# Interface mutations in a thioredoxin minibinder

The target was thioredoxin from Bacillota.

Target sequence: MLTITTNSFENDVLRADKPVLVDFWAQWCPYCRRIAPAFDKVGEQYADTLISGKINYDEEPQLIERFGIDTIPTLLLFKDGKVLGSVVAPASKAAIEAFIKETLAQ

Starting binder sequence: GAAIDYRRMAEAYERFLEELKRDASPAFEALVEEFRRLLDLAKNGDPEAREELRRFYRRKIKRIPGMPPALSGDAQ

Folding the sequences together gives this model.
Amino acid sequence: MLTITTNSFENDVLRADKPVLVDFWAQWCPYCRRIAPAFDKVGEQYADTLISGKINYDEEPQLIERFGIDTIPTLLLFKDGKVLGSVVAPASKAAIEAFIKETLAQ
Amino acid sequence: GAAIDYRRMAEAYERFLEELKRDASPAFEALVEEFRRLLDLAKNGDPEAREELRRFYRRKIKRIPGMPPALSGDAQ
């Protein structure tokens, strides 16, 4: 599980050899806290096919602005340096898994 | 737009916080305490607190899914 910052973003995400699943989160966000265990489990389960990482909303304002993050938590799936898809506030592990499958199948 | 009803905003947020009780954390409680402080000052007419409350809402409160719409008209 990566901690992705503005300084590391190009290497961690844009230059990655696999799709990168990214969770935009904040400490004060109750839904971010709720989904974190499910996101972590997905990261472990899908480690062969995905890189998983987190971007802190308070610490990385340039990334928040760059990707137009309005609501948290928001998950983005990157592939080949591009946003392939997004989902706002997934409520379960199953919702995260459905997002991954649907986004990669397009 | 509509003037802010700080009393109704405070009431809506208390109901919302009750719904989020199971997810409460020290960081969330600190956010709530700061929000309540700003609301109290804003209800008493403090113009600097009103401006701070608007920034606090935009930066944090608005970002939480399903938040009460008490300040949604402030973006007019």
């Amino acid at each position: 599980m990566l901690t992705i910052t503005t300084n590391s973003f190009e290497n961690d995400v844009l230059r990655a050899d696999k799709p990168v699943l990214v969770d935009f989160w904040a400490q004060w966000c109750p839904y971010c806290r709720r989904i974190a265990p499910a996101f972590d489990k997905v990261g472990e389960q899908y480690a062969d096919t995905l890189i998983s990482g987190k971007i802190n909303y308070d610490e990385e304002p340039q990334l928040i602005e760059r990707f137009g993050i309005d609501t948290i938590p928001t998950l983005l799936l990157f592939k080949d340096g591009k946003v392939l898809g997004s989902v706002v506030a997934p409520a379960s592990k199953a919702a995260i898994e459905a997002f991954i499958k649907e986004t990669l199948a397009q | 737009g509509a003037a802010i009803d700080y009393r109704r905003m405070a009431e809506a947020y208390e109901r919302f916080l009750e719904e989020l009780k199971r997810d409460a954390s020290p960081a969330f409680e600190a956010l709530v305490e700061e929000f309540r402080r700003l609301l109290d000052l804003a209800k008493n007419g403090d113009p600097e607190a009103r401006e701070e409350l608007r920034r606090f809402y935009r930066r944090k409160i608005k970002r939480i899914p399903g938040m009460p719409p008490a300040l949604s008209g402030d973006a007019q």

All structures and binding outcomes described here were computed, and none was measured.

## The contact loops and the end of helix 1

The first design, Ser25Phe + Ile64Met, was predicted to strengthen binding greatly and became the baseline. Both positions lay in binder loops. Ser25 had touched only target Arg33, whereas phenylalanine also reached Trp28 and Pro30. Met64 kept isoleucine's contacts with target Trp28, Pro30 and Tyr31 and added Cys29. Elsewhere in the binder, Glu19 replaced Asp23 as the salt-bridge partner of target Arg34, and Leu20 lost its contacts. Better coverage of a largely nonpolar patch probably explained the gain, although neither mutation could be credited alone.

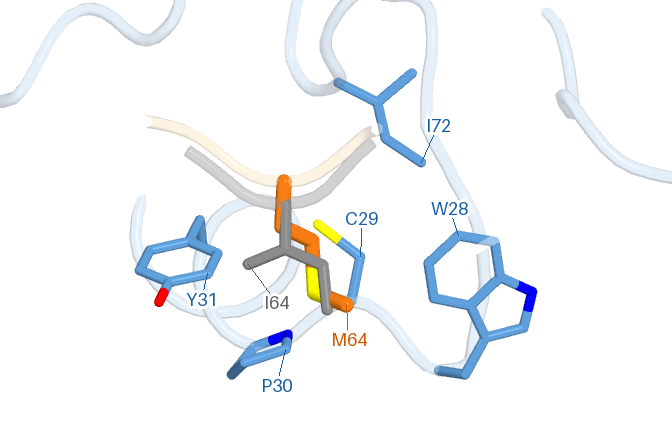
Ile64Met, with the old side chain in gray, the new one in orange, and target Trp28, Cys29, Pro30, Tyr31 and Ile72 in blue. These views use one predicted model apiece and draw its polar contacts as dashes; the text follows the consensus of the predictions, so the two can differ.

With Arg22Lys, in binder helix 1, predicted affinity fell sharply. Arginine had sat close to the like-charged target Arg34. Lysine only grazed that residue, and binder Asp23 regained its salt bridge to it. These contacts did not explain so large a loss.

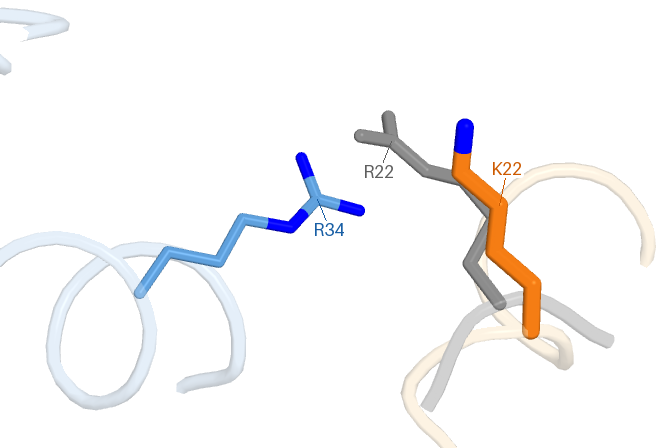
Arg22Lys beside target Arg34.

Glu19Asp + Arg63Ile underperformed the baseline in silico by a wide margin. In helix 1, the shorter Asp19 lost glutamate's contact with target Tyr31 and its salt bridge to Arg34. In helix 3, Arg63 had hydrogen-bonded to target Tyr57 and the Asp70 backbone and paired with the Asp70 charge. Isoleucine kept the backbone hydrogen bond to target Ile72 but otherwise offered only packing, against Trp28, Tyr57, Asp70 and Ile72. The binder also shifted on the target. Lost polar interactions at either position may have been responsible.

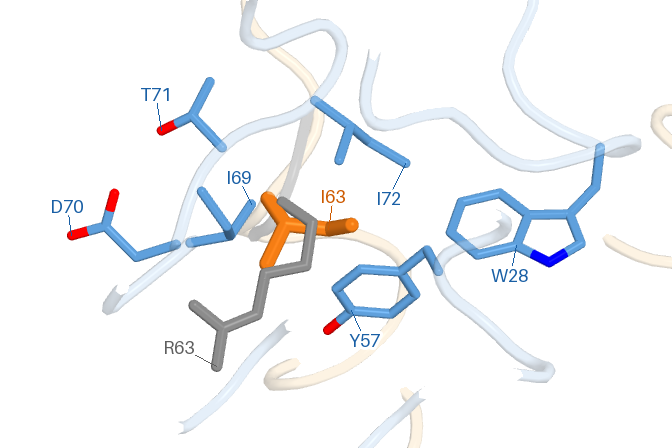
Arg63Ile among target residues including Trp28, Tyr57, Asp70 and Ile72.

The modelled interaction got much weaker with Phe25Ser + Ala27Glu. Serine retained target Arg33 but gave up Trp28 and Pro30, while Glu27, in helix 2, touched target Gln27 and Trp28 as alanine had. Binder Leu20 and Asp23 recovered some packing, and Glu19 lost its salt bridge. Removing the aromatic ring was a likely cause, though a new charge beside target Trp28 could also have contributed.

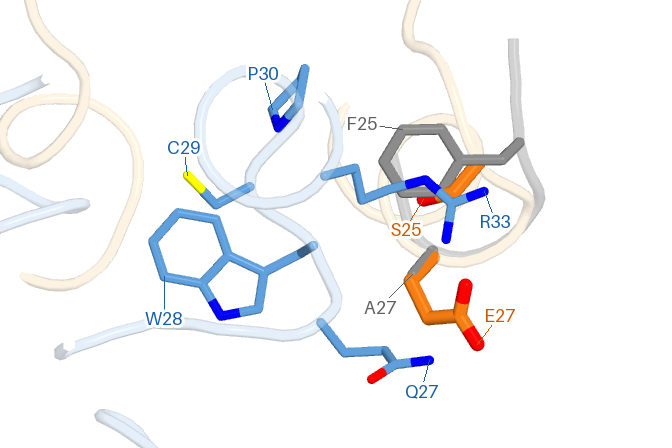
Phe25Ser + Ala27Glu with target Gln27, Trp28, Cys29, Pro30 and Arg33.

## Helix 3 and the loops around target Trp28 and Tyr31

Glu19Asp + Pro65Ala greatly reduced predicted binding. Asp19 again made no lasting contact. Pro65, in the loop after helix 3, had rested against target Tyr31, Thr71 and Ala89, and alanine exchanged these contacts for a backbone hydrogen bond to Ile72. That bond apparently did not compensate for the combined losses.

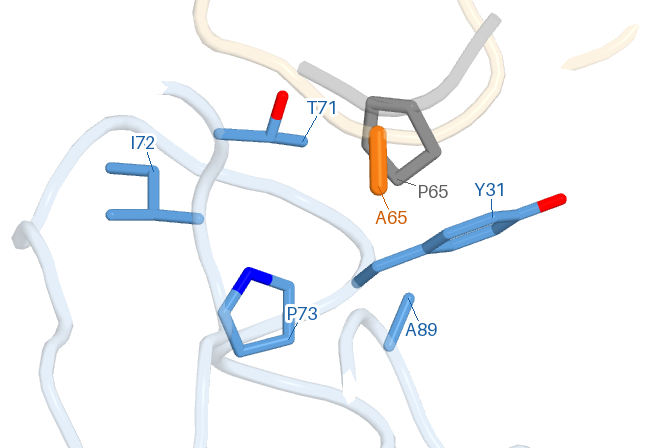
Pro65Ala with target Tyr31, Thr71, Ile72, Pro73 and Ala89.

Lys60Trp was predicted to weaken binding severely. The helix 3 lysine had lain against target Trp28, but the tryptophan design could not be placed reliably on the target. A slender, flexible lysine can lie along an aromatic ring, and a rigid indole may have been too bulky for the same space.

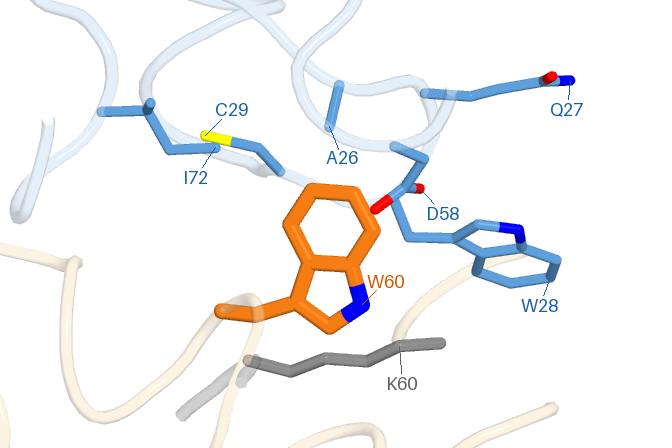
Lys60Trp with target residues including Gln27, Trp28, Asp58 and Ile72.

For Asp23Gln + Phe25Leu, predicted affinity fell steeply. In the baseline, these loop residues supplied a salt bridge from Asp23 to target Arg33 and a ring spanning target Trp28, Pro30 and Arg33. The mutations removed both the charge and the ring. No dependable bound arrangement emerged, and their effects could not be separated.

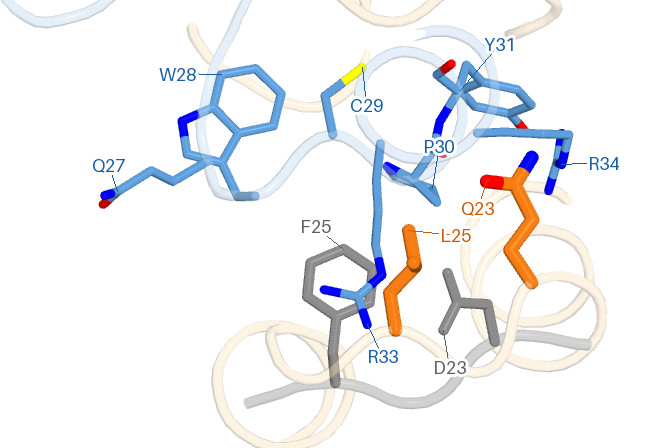
Asp23Gln + Phe25Leu laid onto the baseline pose, with target residues including Trp28, Pro30, Arg33 and Arg34.

Met64Ala alone made the modelled interaction far weaker. Methionine had stretched across target Trp28, Cys29, Pro30 and Tyr31, and with alanine the binder's position became uncertain. A methyl group presumably could not fill this space, suggesting a need for a sizeable nonpolar side chain.

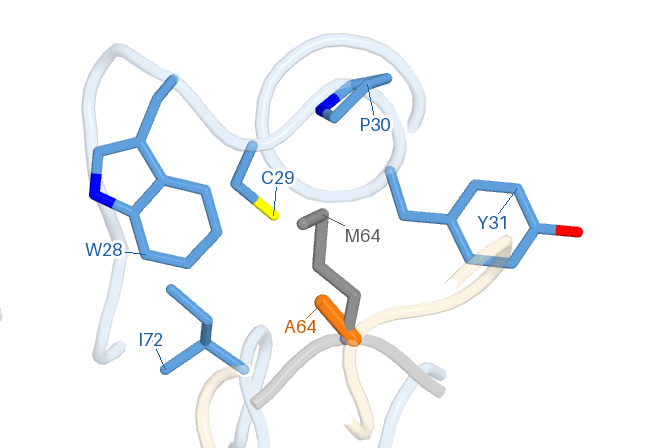
Met64Ala with target Trp28, Cys29, Pro30, Tyr31 and Ile72.

Predicted binding was much reduced by Phe16Tyr + Met64Gln. Phe16, in helix 1, had made no steady target contact, and the new complex was too uncertain to assign any contacts. Glutamine approaches methionine in length but ends in a polar amide, which is costly to bury. That mismatch was a plausible cause, although an effect of Tyr16 could not be excluded.

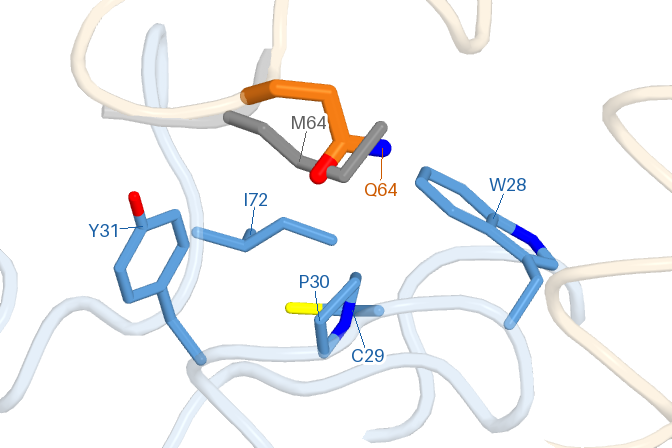
Met64Gln with target Trp28, Cys29, Pro30, Tyr31 and Ile72.

Asp23Glu + Pro65Tyr fell far short of the baseline in silico. Glutamate preserved the charge that had paired with target Arg33 but lengthened its reach, while tyrosine replaced the compact proline next to target Tyr31, Thr71 and Ala89. Without a trustworthy bound structure, the loss could not be traced to either loop.

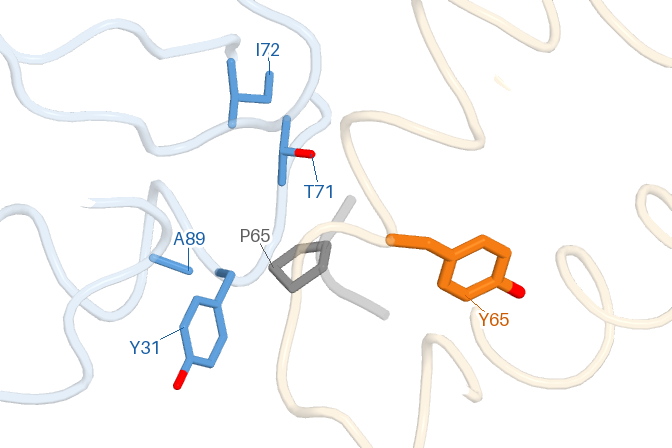
Pro65Tyr with target Tyr31, Thr71, Ile72 and Ala89.

## Helix 2 and the preceding loop

Phe25Ser + Leu31Phe was predicted to weaken binding greatly. Ser25 again touched only target Arg33. In helix 2, Phe31 met target Trp28 as leucine had, while binder Ala27 lost that contact. Binder Leu20 returned to the interface, and Asp23 took over the salt bridge to target Arg34 from Glu19. A ring at binder position 31 thus appeared unable to substitute for the one at 25.

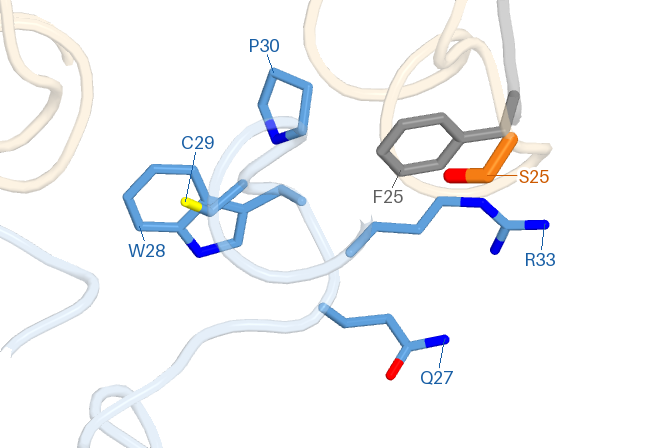
Phe25Ser with target Gln27, Trp28, Cys29, Pro30 and Arg33.

Phe28Gln, also in helix 2, caused a large fall in predicted affinity. Phenylalanine had packed against target Pro30, whereas glutamine merely brushed Gln27 and Arg33. The effect spread: binder Phe25 lost target Trp28 and Pro30, and binder Ala27 also lost Trp28. Phe28 therefore seemed to support a whole cluster of nonpolar contacts.

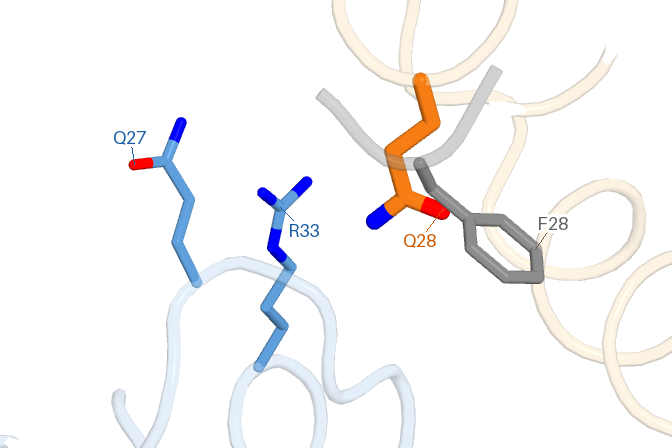
Phe28Gln with target Gln27 and Arg33, the old binder laid onto the new pose.

With Ala24Pro, predicted binding improved, and this design became the baseline. Neither residue at this loop position made steady contact with the target. Binder Asp23 gained packing against target Arg33, and binder Arg63 gained packing against target Asp70 while losing its hydrogen bond to Tyr57. Proline restricts backbone motion and may have steadied the loop carrying Asp23 and Phe25, but the contacts alone did not establish this.

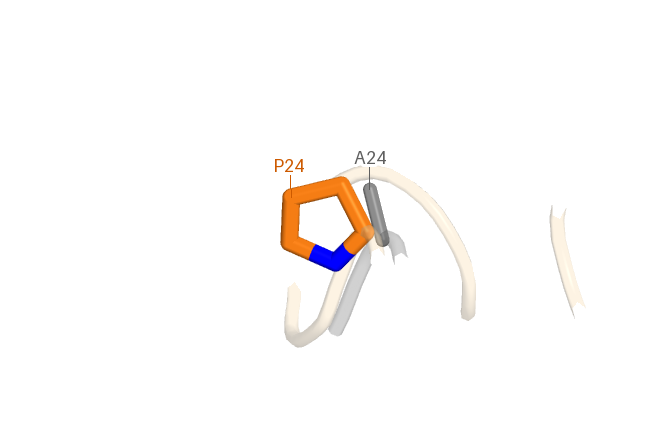
Ala24Pro, with no target residue close enough to be drawn.

## The edges at target Tyr31, Arg33 and Arg34

On the new baseline, Pro65Tyr alone made the modelled interaction weaker. Tyrosine kept proline's contacts with target Tyr31, Thr71 and Ala89, adding Val88 and a backbone hydrogen bond to Ile72. Binder Arg63 also recovered its hydrogen bond to target Tyr57. However, binder Met64 lost target Pro30 and Tyr31, and binder Glu19 lost Tyr31. The larger ring apparently gained its contacts at the expense of more useful ones.

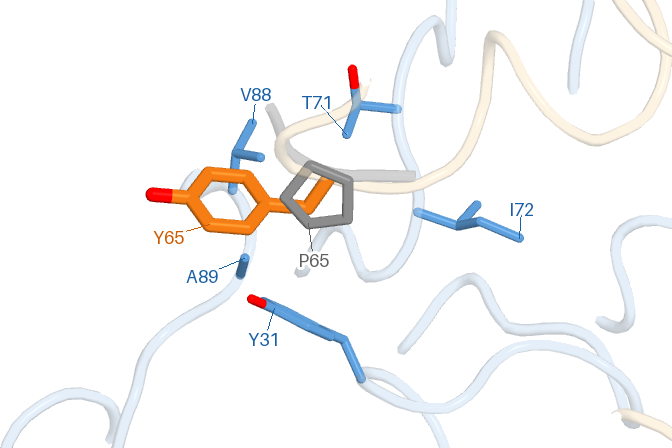
Pro65Tyr with target Tyr31, Thr71, Ile72, Val88 and Ala89.

Glu19Asp + Phe25Ile underperformed in silico. Asp19 hydrogen-bonded to target Tyr31 but lacked the salt bridge to Arg34, and Ile25 reached target Pro30 and Arg33 but not Trp28. Binder Asp23 also lost its hold on target Arg33, while Arg63 traded packing against target Asp70 for the Tyr57 hydrogen bond. The shorter reach of either new side chain could have accounted for the decline.

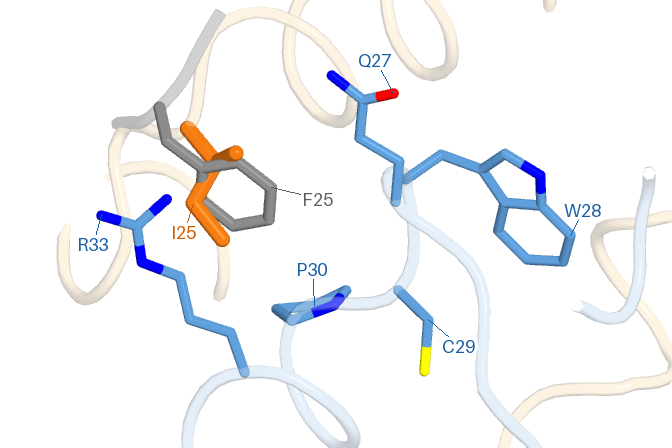
Phe25Ile with target Gln27, Trp28, Cys29, Pro30 and Arg33.

Predicted affinity dropped sharply with Arg22Asp + Asp23Trp. Asp22 removed the like charge near target Arg34 but formed no steady contact of its own. Trp23 lay against target Pro30 and Arg34 instead of pairing with Arg33, and binder Glu19 lost its salt bridge to Arg34. The lost charge pairs probably outweighed the new packing and a restored hydrogen bond from binder Arg63 to target Tyr57.

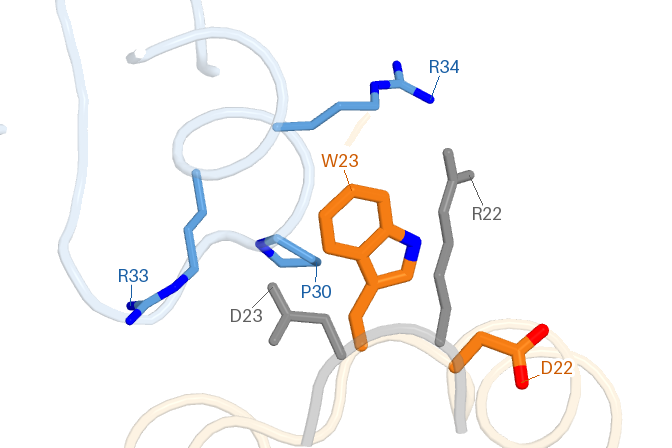
Arg22Asp + Asp23Trp with target Pro30, Arg33 and Arg34.

## The interface as a whole

The best design carried Ala24Pro + Ser25Phe + Ile64Met. Its predicted binding was greatly improved over the start, and its interface was modelled with confidence.

Final binder sequence: GAAIDYRRMAEAYERFLEELKRDPFPAFEALVEEFRRLLDLAKNGDPEAREELRRFYRRKIKRMPGMPPALSGDAQ

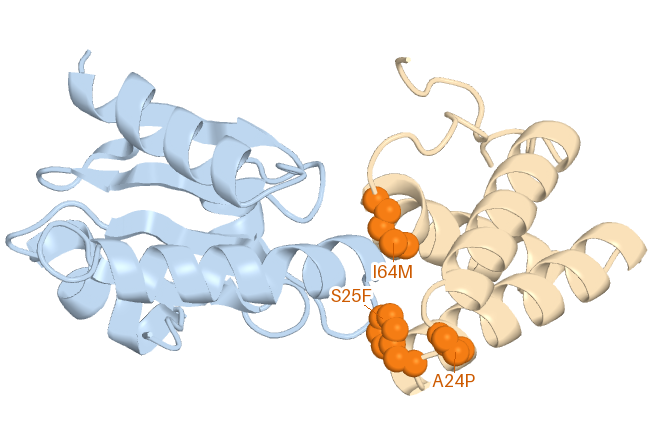
The final complex, with the target in pale blue, the binder in pale orange and the side chains that differ from the start as orange spheres.

The predictions favored a binder that covered target Trp28 through Tyr31 with well-fitted nonpolar side chains: aromatic rings at binder positions 25 and 28, a long, flexible methionine at 64 and a compact proline at 65. Binder Ala27, Leu31 and Lys60 completed the packing around target Trp28, and proline at 24 helped without a steady contact of its own.

Around this core, the favored design paired binder Glu19 with target Arg34, binder Asp23 with target Arg33, and binder Arg63 with target Asp70, although these binder residues were only ever changed alongside others. Backbone hydrogen bonds from binder Arg59 and Arg63 reached target Tyr57 and Ile72, respectively. Arginine was preferred to lysine at 22 for reasons that remained unclear.

The predictions argued against small or polar side chains in the core, bulky aromatics at 60 or 65, and combinations that shortened or removed the charged side chains at the edges. Extra contacts brought no predicted benefit when they displaced existing packing on target Pro30 and Tyr31.